Q: The target is endoribonuclease YbeY from a Bdellovibrionales bacterium: MPITVPKVKISVRAETRAARRYEKLVRRSALSAVSALPKKAWLRKAEAYELAVTLASPKQIQRLNKQFRKKDKPTDVLSFPLWQAHPTQASVHMGDICLCPSVARTYAKEQGHSLEQELKVLTVHGILHLCGYDHEADDAEAQRMFRLQERIVAML
The starting minibinder is: MKTFRERLEEIRRRFEALANQDEIDIFDAIILQQELAKLLRDLRSSPEGTRELIEETEALLYEVYRVKQEAWEEEEEKAYDDAAERNQ

Modelled complex:
């Protein structure tokens, strides 16, 4: 039985030395998420896709949060959907996700979770947002998003 | 009120400044990508959005992406090669 998961190139880059140790965990979490996406999550048809995840400092993510959310403070995750085809390649750039491990650590401590578990959740959450899932949509869509997120995270 | 051409040329100037840096600020590149994506949506929904402006905006968006990814791939390639050789 053929596997129908699209080809996805996942690039992960830490912008601080301390965050580099999480690159493999984040890449693995993102791969698990894209492998579990339903057909409707692929907002543009292509033979191949690309996405990028950046592990940012609090100051770096704060700048983006101010620019795009009008909140001048750090946050744990931001997603930037794009879904743009490349003119000379048979691939689509899904967009970028920015994670801030420092903020994630604070939230994980408050919840009694490890930083690693929090980064898994945030990575999956960020990818679902790239794909147009929105927990602020109607209740049925929000519930579908959270069920999918929980299923993916449980496999990690 | 800025025209579509004026919006595109302002973003192009910011891209040129970004591309001339010794170290590419990928967060500035993400900002430019999102501004170009918004400009594309506006162009495609407006009768003043000519095919020429749409194509120029798409080309600039690709250039922003390419510059970001080339710098990224150079660093990633070196890290992978070192790790793979040590773990063979």
């Amino acid at each position: 039985m053929p596997i129908t998961v699209p080809k996805v190139k996942i690039s992960v880059r830490a912008e601080t030395r301390a965050a580099r140790r999480y690159e493999k965990l984040v890449r693995r979490s993102a791969l698990s998420a894209v492998s579990a996406l339903p057909k409707k999550a692929w907002l543009r048809k292509a033979e191949a896709y690309e996405l990028a995840v950046t592990l940012a400092s609090p100051k770096q993510i704060q700048r983006l949060n101010k620019q795009f959310r009008k909140k001048d403070k750090p946050t744990d995750v931001l997603s930037f959907p794009l879904w743009q085809a490349h003119p000379t390649q048979a691939s689509v750039h899904m967009g970028d996700i920015c994670l801030c491990p420092s903020v994630a650590r604070t939230y994980a401590k408050e919840q009694g979770h490890s930083l690693e578990q929090e980064l898994k959740v945030l990575t999956v959450h960020g990818i679902l947002h790239l794909c147009g899932y929105d927990h602020e949509a109607d209740d049925a869509e929000a519930q579908r998003m959270f069920r999918l997120q929980e299923r993916i995270v449980a496999m990690l | 009120m800025k025209t579509f051409r004026e919006r595109l040329e302002e973003i192009r100037r910011r891209f040129e400044a970004l591309a001339n840096q010794d170290e590419i600020d990928i967060f500035d590149a993400i900002i430019l990508q999102q501004e170009l994506a918004k400009l594309l949506r506006d162009l495609r929904s407006s009768p003043e959005g000519t095919r020429e402006l749409i194509e120029e905006t798409e080309a600039l968006l690709y250039e922003v992406y390419r510059v970001k990814q080339e710098a990224w791939e150079e660093e990633e390639e070196k890290a992978y090669d070192d790790a793979a050789e040590r773990n063979q």

A: All structures and binding outcomes here are computed predictions, and none comes from an assay.

Q: What does Glu73 to Tyr do, in the binder's helix 3?

A: Predicted binding is about the same, so the starting design remains the parent. Glu73 forms a salt bridge with target Lys9, while tyrosine finds no lasting partner, suggesting that the bridge is dispensable.

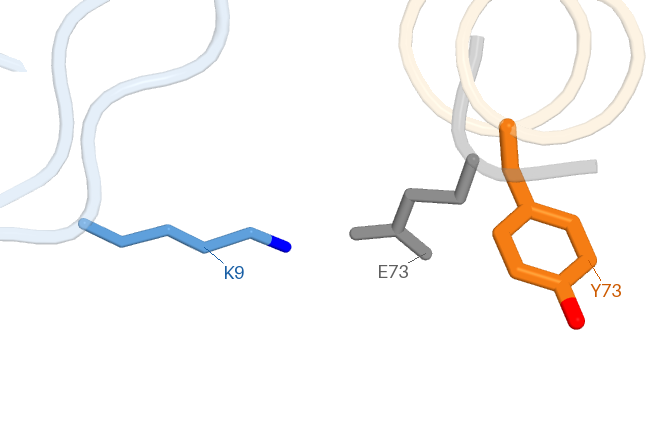
Glu73 to Tyr beside target Lys9, with the old side chain gray, the new one orange and target residues blue. Throughout, dashed lines are the polar contacts of just the one model drawn; some don't hold up in repeat predictions, and the text doesn't count them.

Q: And Leu40 to Glu in helix 2, with Glu76 to Gln in helix 3?

A: The pair leaves predicted binding essentially unchanged and is dropped. Glu40 hydrogen-bonds to target Gln84, which leucine only grazes, and position 76 brushes target Val12 instead of Arg27. Binder Gln33 loses its hydrogen bond to target Asp96, perhaps offsetting the gain.

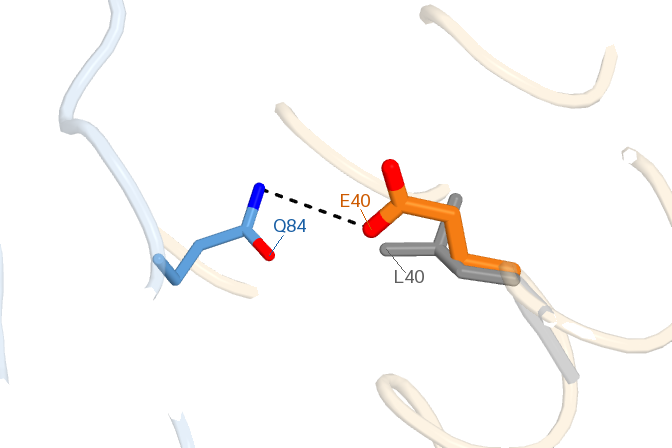
Leu40 to Glu beside target Gln84.

Q: What about Ala37 to Leu in helix 2, with Glu76 to Tyr?

A: This variant is predicted to bind more weakly, so the parent stays. Leucine rests against target Leu82 and Gln84, where alanine hardly reaches Leu82, while position 76 loses its faint contact with target Arg27. These contacts don't readily explain the decline.

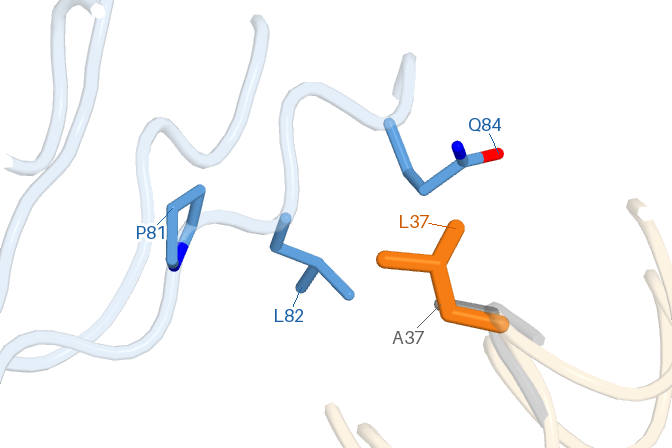
Ala37 to Leu with target Pro81, Leu82 and Gln84.

Q: How does Glu73 to Asp fare?

A: It is predicted to bind about as tightly, and is not kept. The shorter acid only just reaches target Lys9, again suggesting that the salt bridge matters little.

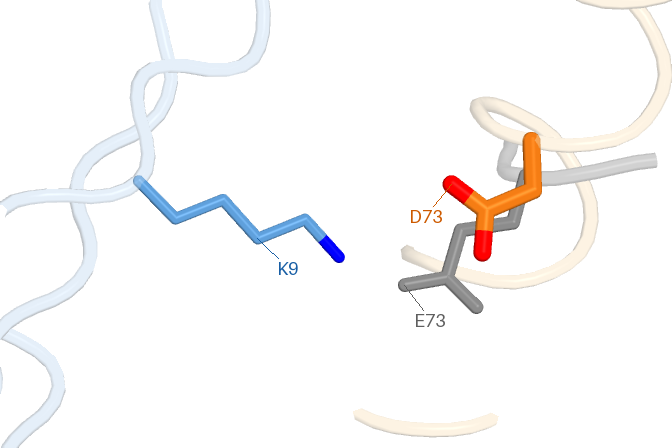
Glu73 to Asp beside target Lys9.

Q: And Glu73 to Asp together with Glu76 to Pro?

A: Predicted binding holds level, and the parent stands. Neither new residue keeps a steady hold on the target, but binder Tyr80 now lies against target Glu15, Thr16 and Arg17, which may compensate.

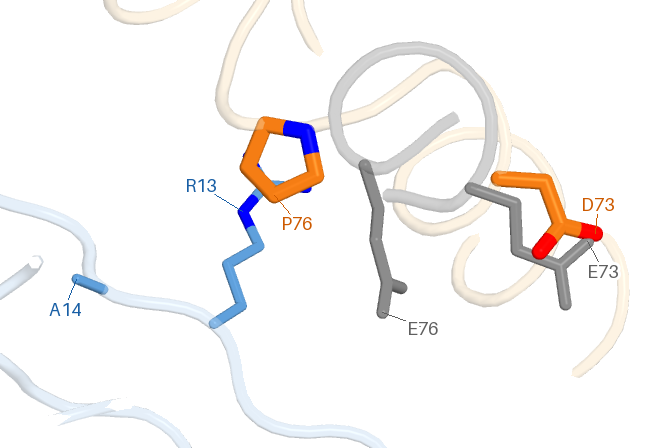
Glu76 to Pro and Glu73 to Asp near target Arg13 and Ala14, with the old binder overlaid on the new pose.

Q: What comes of Tyr65 to Met and Trp72 to Asn, both in helix 3?

A: The design is predicted to bind more tightly and becomes the parent. Tyr65 hydrogen-bonds to target Glu50 and contacts His86 and His93, whereas flexible, nonpolar methionine settles against target Leu82 and His93. Trp72 covers target strand residues Ser11, Val12, Arg13 and Ala52, while the small asparagine hydrogen-bonds to Arg13. Binder Gln33 also replaces binder Leu61 against target Leu82. Either mutation, or both, could be responsible.

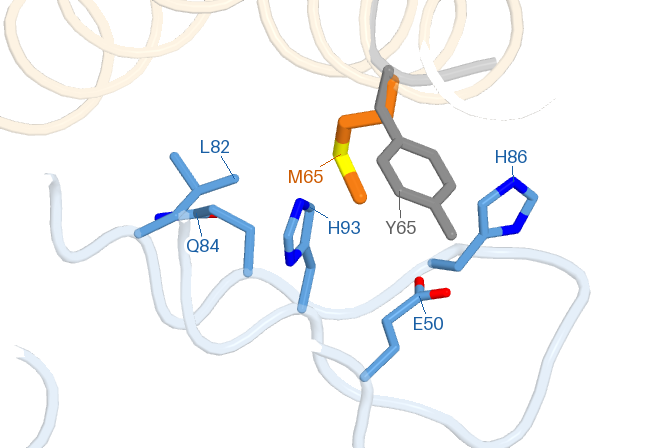
Tyr65 to Met among target Glu50, Leu82, Gln84, His86 and His93.

Q: What about Gln34 to Pro in helix 2, with Lys68 to Thr in helix 3?

A: That variant is predicted to bind far more weakly and is discarded. Proline retains the contacts with target Phe68 and Phe80 but loses glutamine's hydrogen bond to the backbone of target Pro81. Threonine gives up lysine's salt bridge with target Asp96. Either loss could matter, and proline may also strain the helix.

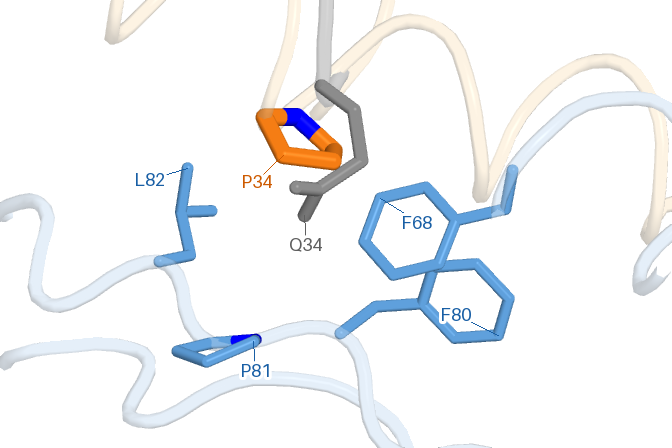
Gln34 to Pro with target Phe68, Phe80, Pro81 and Leu82.

Q: And Phe27 to Ile, in helix 2?

A: There is no real change in predicted binding, so Phe27 stays. Its ring spans target Glu15, Thr54, Ala56, Gln60, Leu64 and Cys98, while isoleucine reaches only Gln60, Arg63 and Leu64. New contacts from binder Leu40 and Arg44 to the target loop around Ala85 may compensate, although binder Leu61 and Tyr62 lose contacts with that loop.

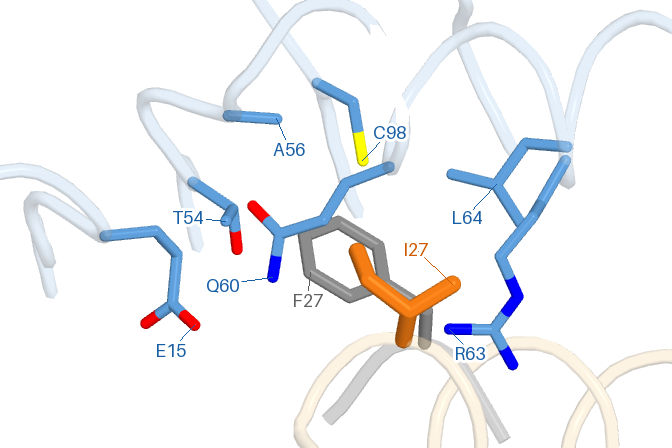
Phe27 to Ile among target Glu15, Thr54, Gln60, Arg63 and Leu64.

Q: What does Glu10 to Asp do, in helix 1?

A: The variant is predicted to bind much like the parent, which is retained. Neither acid engages the target.

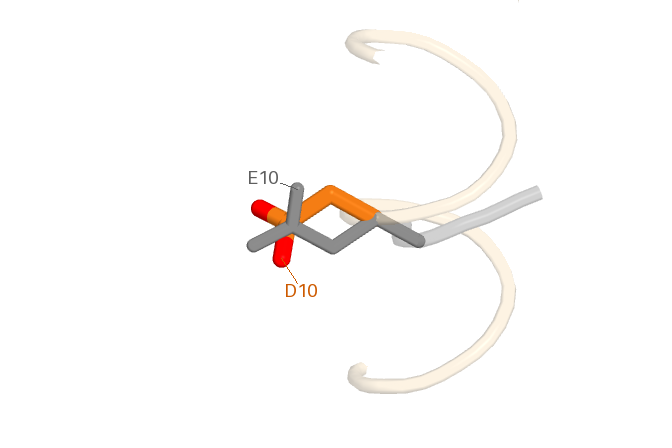
Glu10 to Asp, with no target residue near enough to draw.

Q: How about Asp25 to Gln in the loop before helix 2, with neighbouring Ile26 to Gln?

A: With both, the binder is predicted to bind more weakly, so neither is kept. Position 26 still touches target Arg13, but Asp25's salt bridge with target Arg63 disappears, as does binder Asn72's hydrogen bond to Arg13. The lost charge pairing is a plausible cause, though this trial doesn't isolate it.

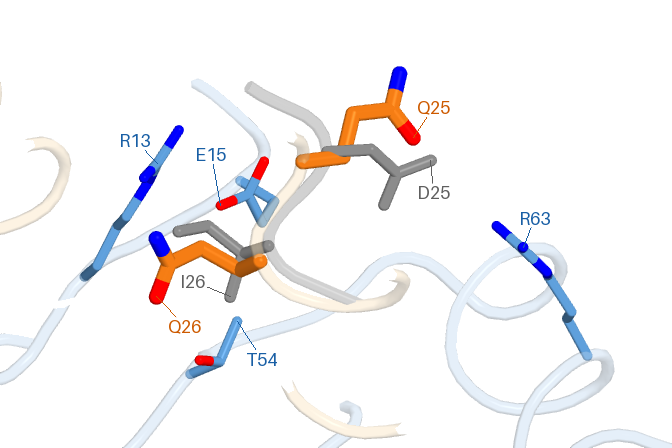
Ile26 to Gln and Asp25 to Gln with target Arg13, Glu15, Thr54 and Arg63.

Q: And Ile26 to Val alone?

A: Predicted binding is comparable, and Ile26 remains. Valine leans on target Arg13 as isoleucine does, so the extra carbon seems unimportant.

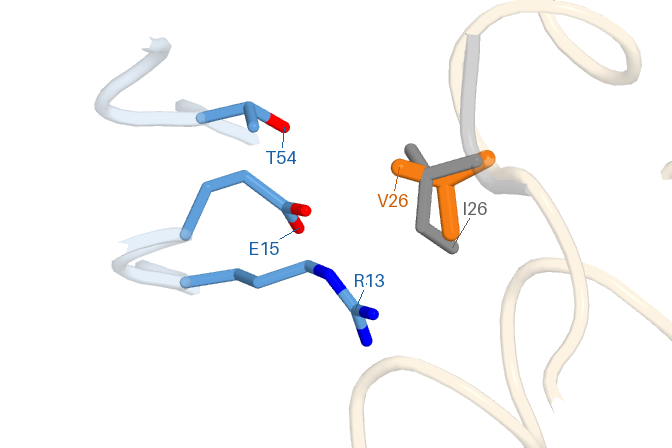
Ile26 to Val with target Arg13, Glu15 and Thr54.

Q: What happens with Glu75 to Tyr, in helix 3?

A: It is predicted to bind more tightly, making this the new parent. Glutamate touches target Arg13 and forms a salt bridge with Arg20. Tyrosine gives up that bridge, lies against target Arg13 and Glu23, and hydrogen-bonds to Glu23 and the Ala14 backbone. Its broad ring and hydroxyl, which can donate a hydrogen bond, probably suit this patch better. Nearby, binder Asn72 gains contact with target Ser11, and binder Glu76 gains a hydrogen bond to the target's Val12 backbone and a salt bridge with its Arg27.

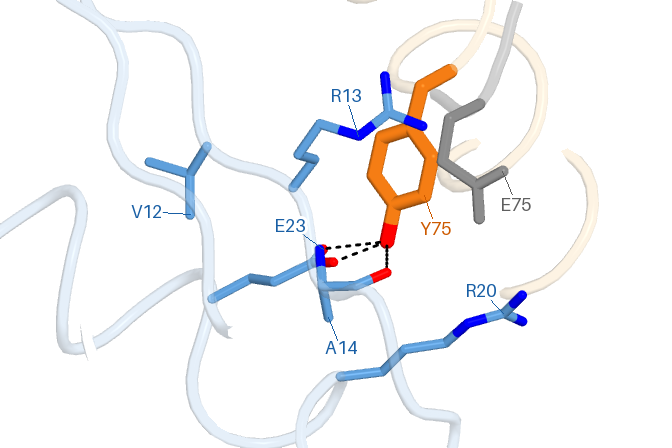
Glu75 to Tyr among target Val12, Arg13, Ala14, Arg20 and Glu23.

Q: What about Phe27 to Leu with Glu73 to Gly?

A: This design is predicted to bind more weakly and is set aside. Of the ring's target partners, leucine keeps only Gln60 and Leu64, and glycine cannot bridge to target Lys9. The binder shifts, parting its Met65 from target His86 and its Asn72 and Tyr75 from target Arg13. Since earlier trials tolerate similar losses at 27 and 73, leucine's shape or glycine's loosening of the helix may be the cause.

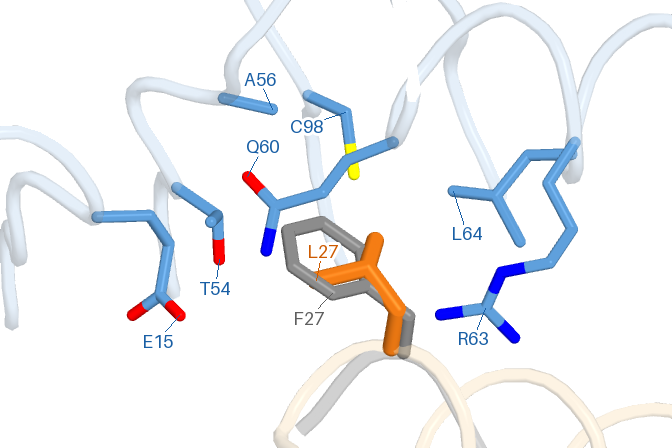
Phe27 to Leu among target Glu15, Thr54, Gln60, Leu64 and Cys98.

Q: And Arg66 to Ser with Ala71 to Pro, in helix 3?

A: The result is predicted to bind more weakly, leaving the parent in place. Position 66 has no stable target partner either way, and Ala71 merely skims target Arg13, a touch proline loses. Yet the binder moves: Asn72 loses target Ser11 and Arg13, and Tyr75 loses Arg13 too. Proline may distort the helix carrying them.

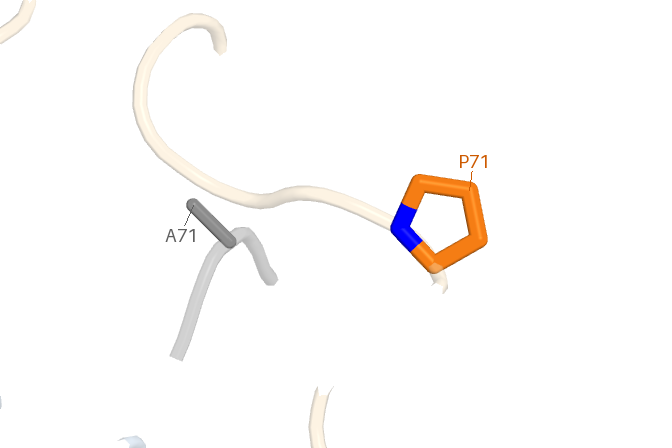
Ala71 to Pro, with the old binder overlaid on the new pose and no target residue near enough to draw.

Q: How do Phe27 to Asn and Ile31 to Ser fare, in helix 2?

A: The variant is predicted to bind far more weakly and is not adopted. It cannot be placed reliably on the target, so its contacts are unknown. In the parent, Ile31 meets target Leu64, Gln67 and Phe68, beside the patch under Phe27. Small polar replacements probably strip away the interface's hydrophobic centre.

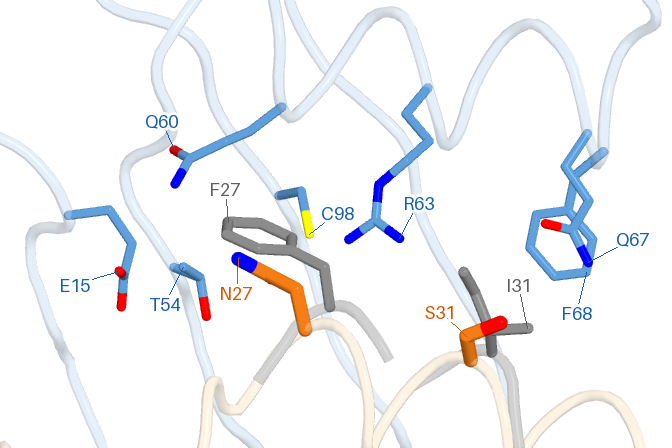
Phe27 to Asn and Ile31 to Ser, overlaid on the parent's pose, near target Thr54, Gln60, Gln67 and Phe68.

Q: What about Ile30 to Tyr with Gln34 to Met, in the same helix?

A: This one is predicted to bind far more weakly, so the parent carries on. Ile30 sits against target Phe80 and Asp96; tyrosine keeps Asp96 but leaves Phe80 for Leu64 and a hydrogen bond with Thr54. Methionine keeps target Phe68 and Phe80 but cannot donate a hydrogen bond to the Pro81 backbone. Binder Ile31, Met65 and Lys68 also lose contacts. Crowding by tyrosine, the missing backbone bond or both may be to blame.

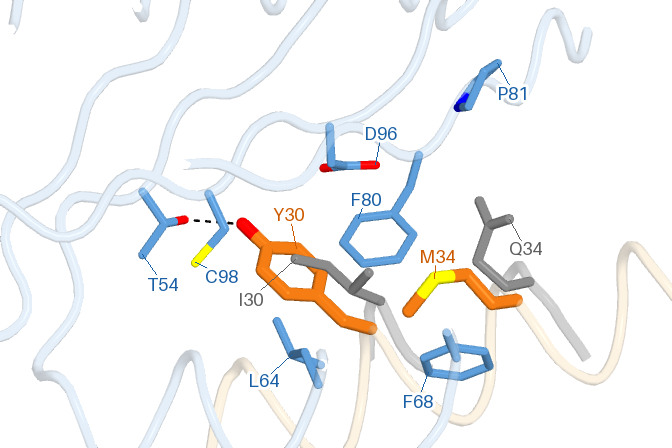
Gln34 to Met and Ile30 to Tyr among target Thr54, Leu64, Phe68, Phe80, Pro81 and Asp96.

Q: And Glu35 to Pro in helix 2, with Ala79 to Leu in helix 3?

A: The binder is predicted to bind more weakly, and both are dropped. Proline removes a hydrogen bond to target Gln67, while leucine adds only a glancing touch on target Glu23. Binder Met65, Asn72 and Glu73 lose contacts as well, possibly because proline disturbs how the helices sit.

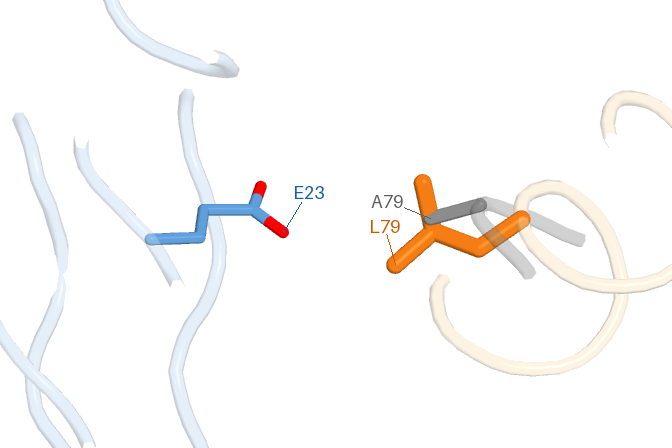
Ala79 to Leu beside target Glu23.

Q: What comes of Phe27 to Asp with Tyr75 to Glu?

A: The design is predicted to bind far more weakly, and the parent is kept. Both acids form salt bridges with target Arg13, but the aromatic packing and tyrosine's hydrogen bonds vanish. Binder Asn72 loses target Ser11 and Arg13, and binder Glu76 loses target Arg27. Charge pairing apparently cannot replace the rings.

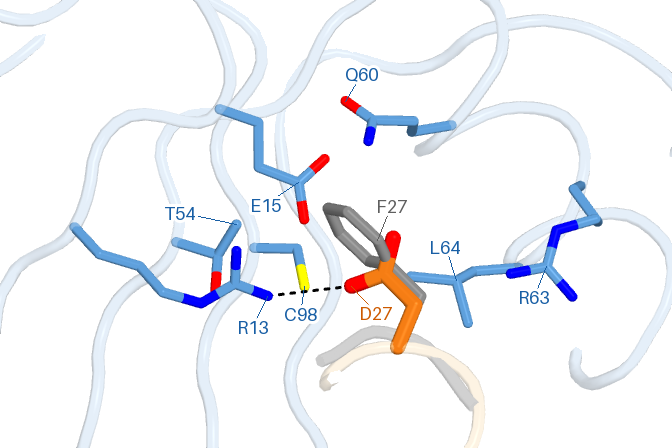
Phe27 to Asp among target Arg13, Glu15, Thr54, Gln60 and Leu64.

Q: Which design is best overall?

A: The one carrying Tyr65 to Met, Trp72 to Asn and Glu75 to Tyr. It is predicted to bind more tightly than the start, with a confidently modelled interface.
Its sequence is: MKTFRERLEEIRRRFEALANQDEIDIFDAIILQQELAKLLRDLRSSPEGTRELIEETEALLYEVMRVKQEANEEYEEKAYDDAAERNQ

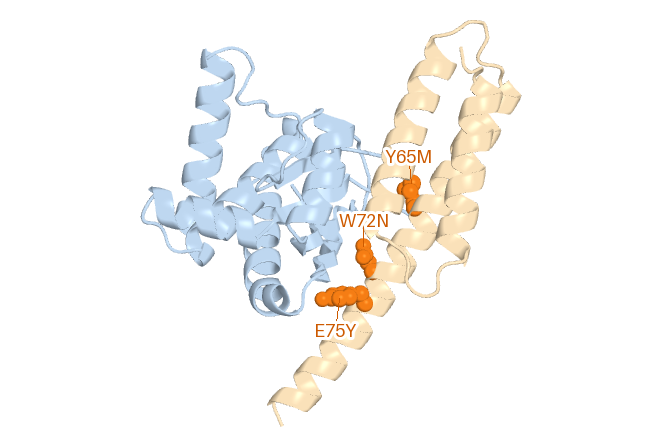
The whole final complex, with the target pale blue, the binder pale orange and side chains that differ from the start as orange spheres.

Q: What does this target want from a binder?

A: On helix 2, the predictions favor hydrophobic side chains at 27, 30 and 31, facing the target surface around Leu64, Phe68 and Phe80. Phenylalanine or isoleucine serves at 27. Around them, they favor Gln34 bonding to the target's Pro81 backbone, Asp25 pairing with target Arg63 and Lys68 with target Asp96, though that evidence comes from paired mutations.

On helix 3, they favor Met65 and Asn72 together and, most clearly, tyrosine at 75, combining packing with hydrogen bonds near target Arg13, Ala14 and Glu23. Binder position 73 tolerates tyrosine or aspartate, and 10 and 26 accept conservative changes.

The predictions argue against small polar residues at 27 and 31, tyrosine at 30 combined with methionine at 34, and proline within the contacting helices: variants carrying it at 34, 35 or 71 all fare worse, and only the one at 76 holds level.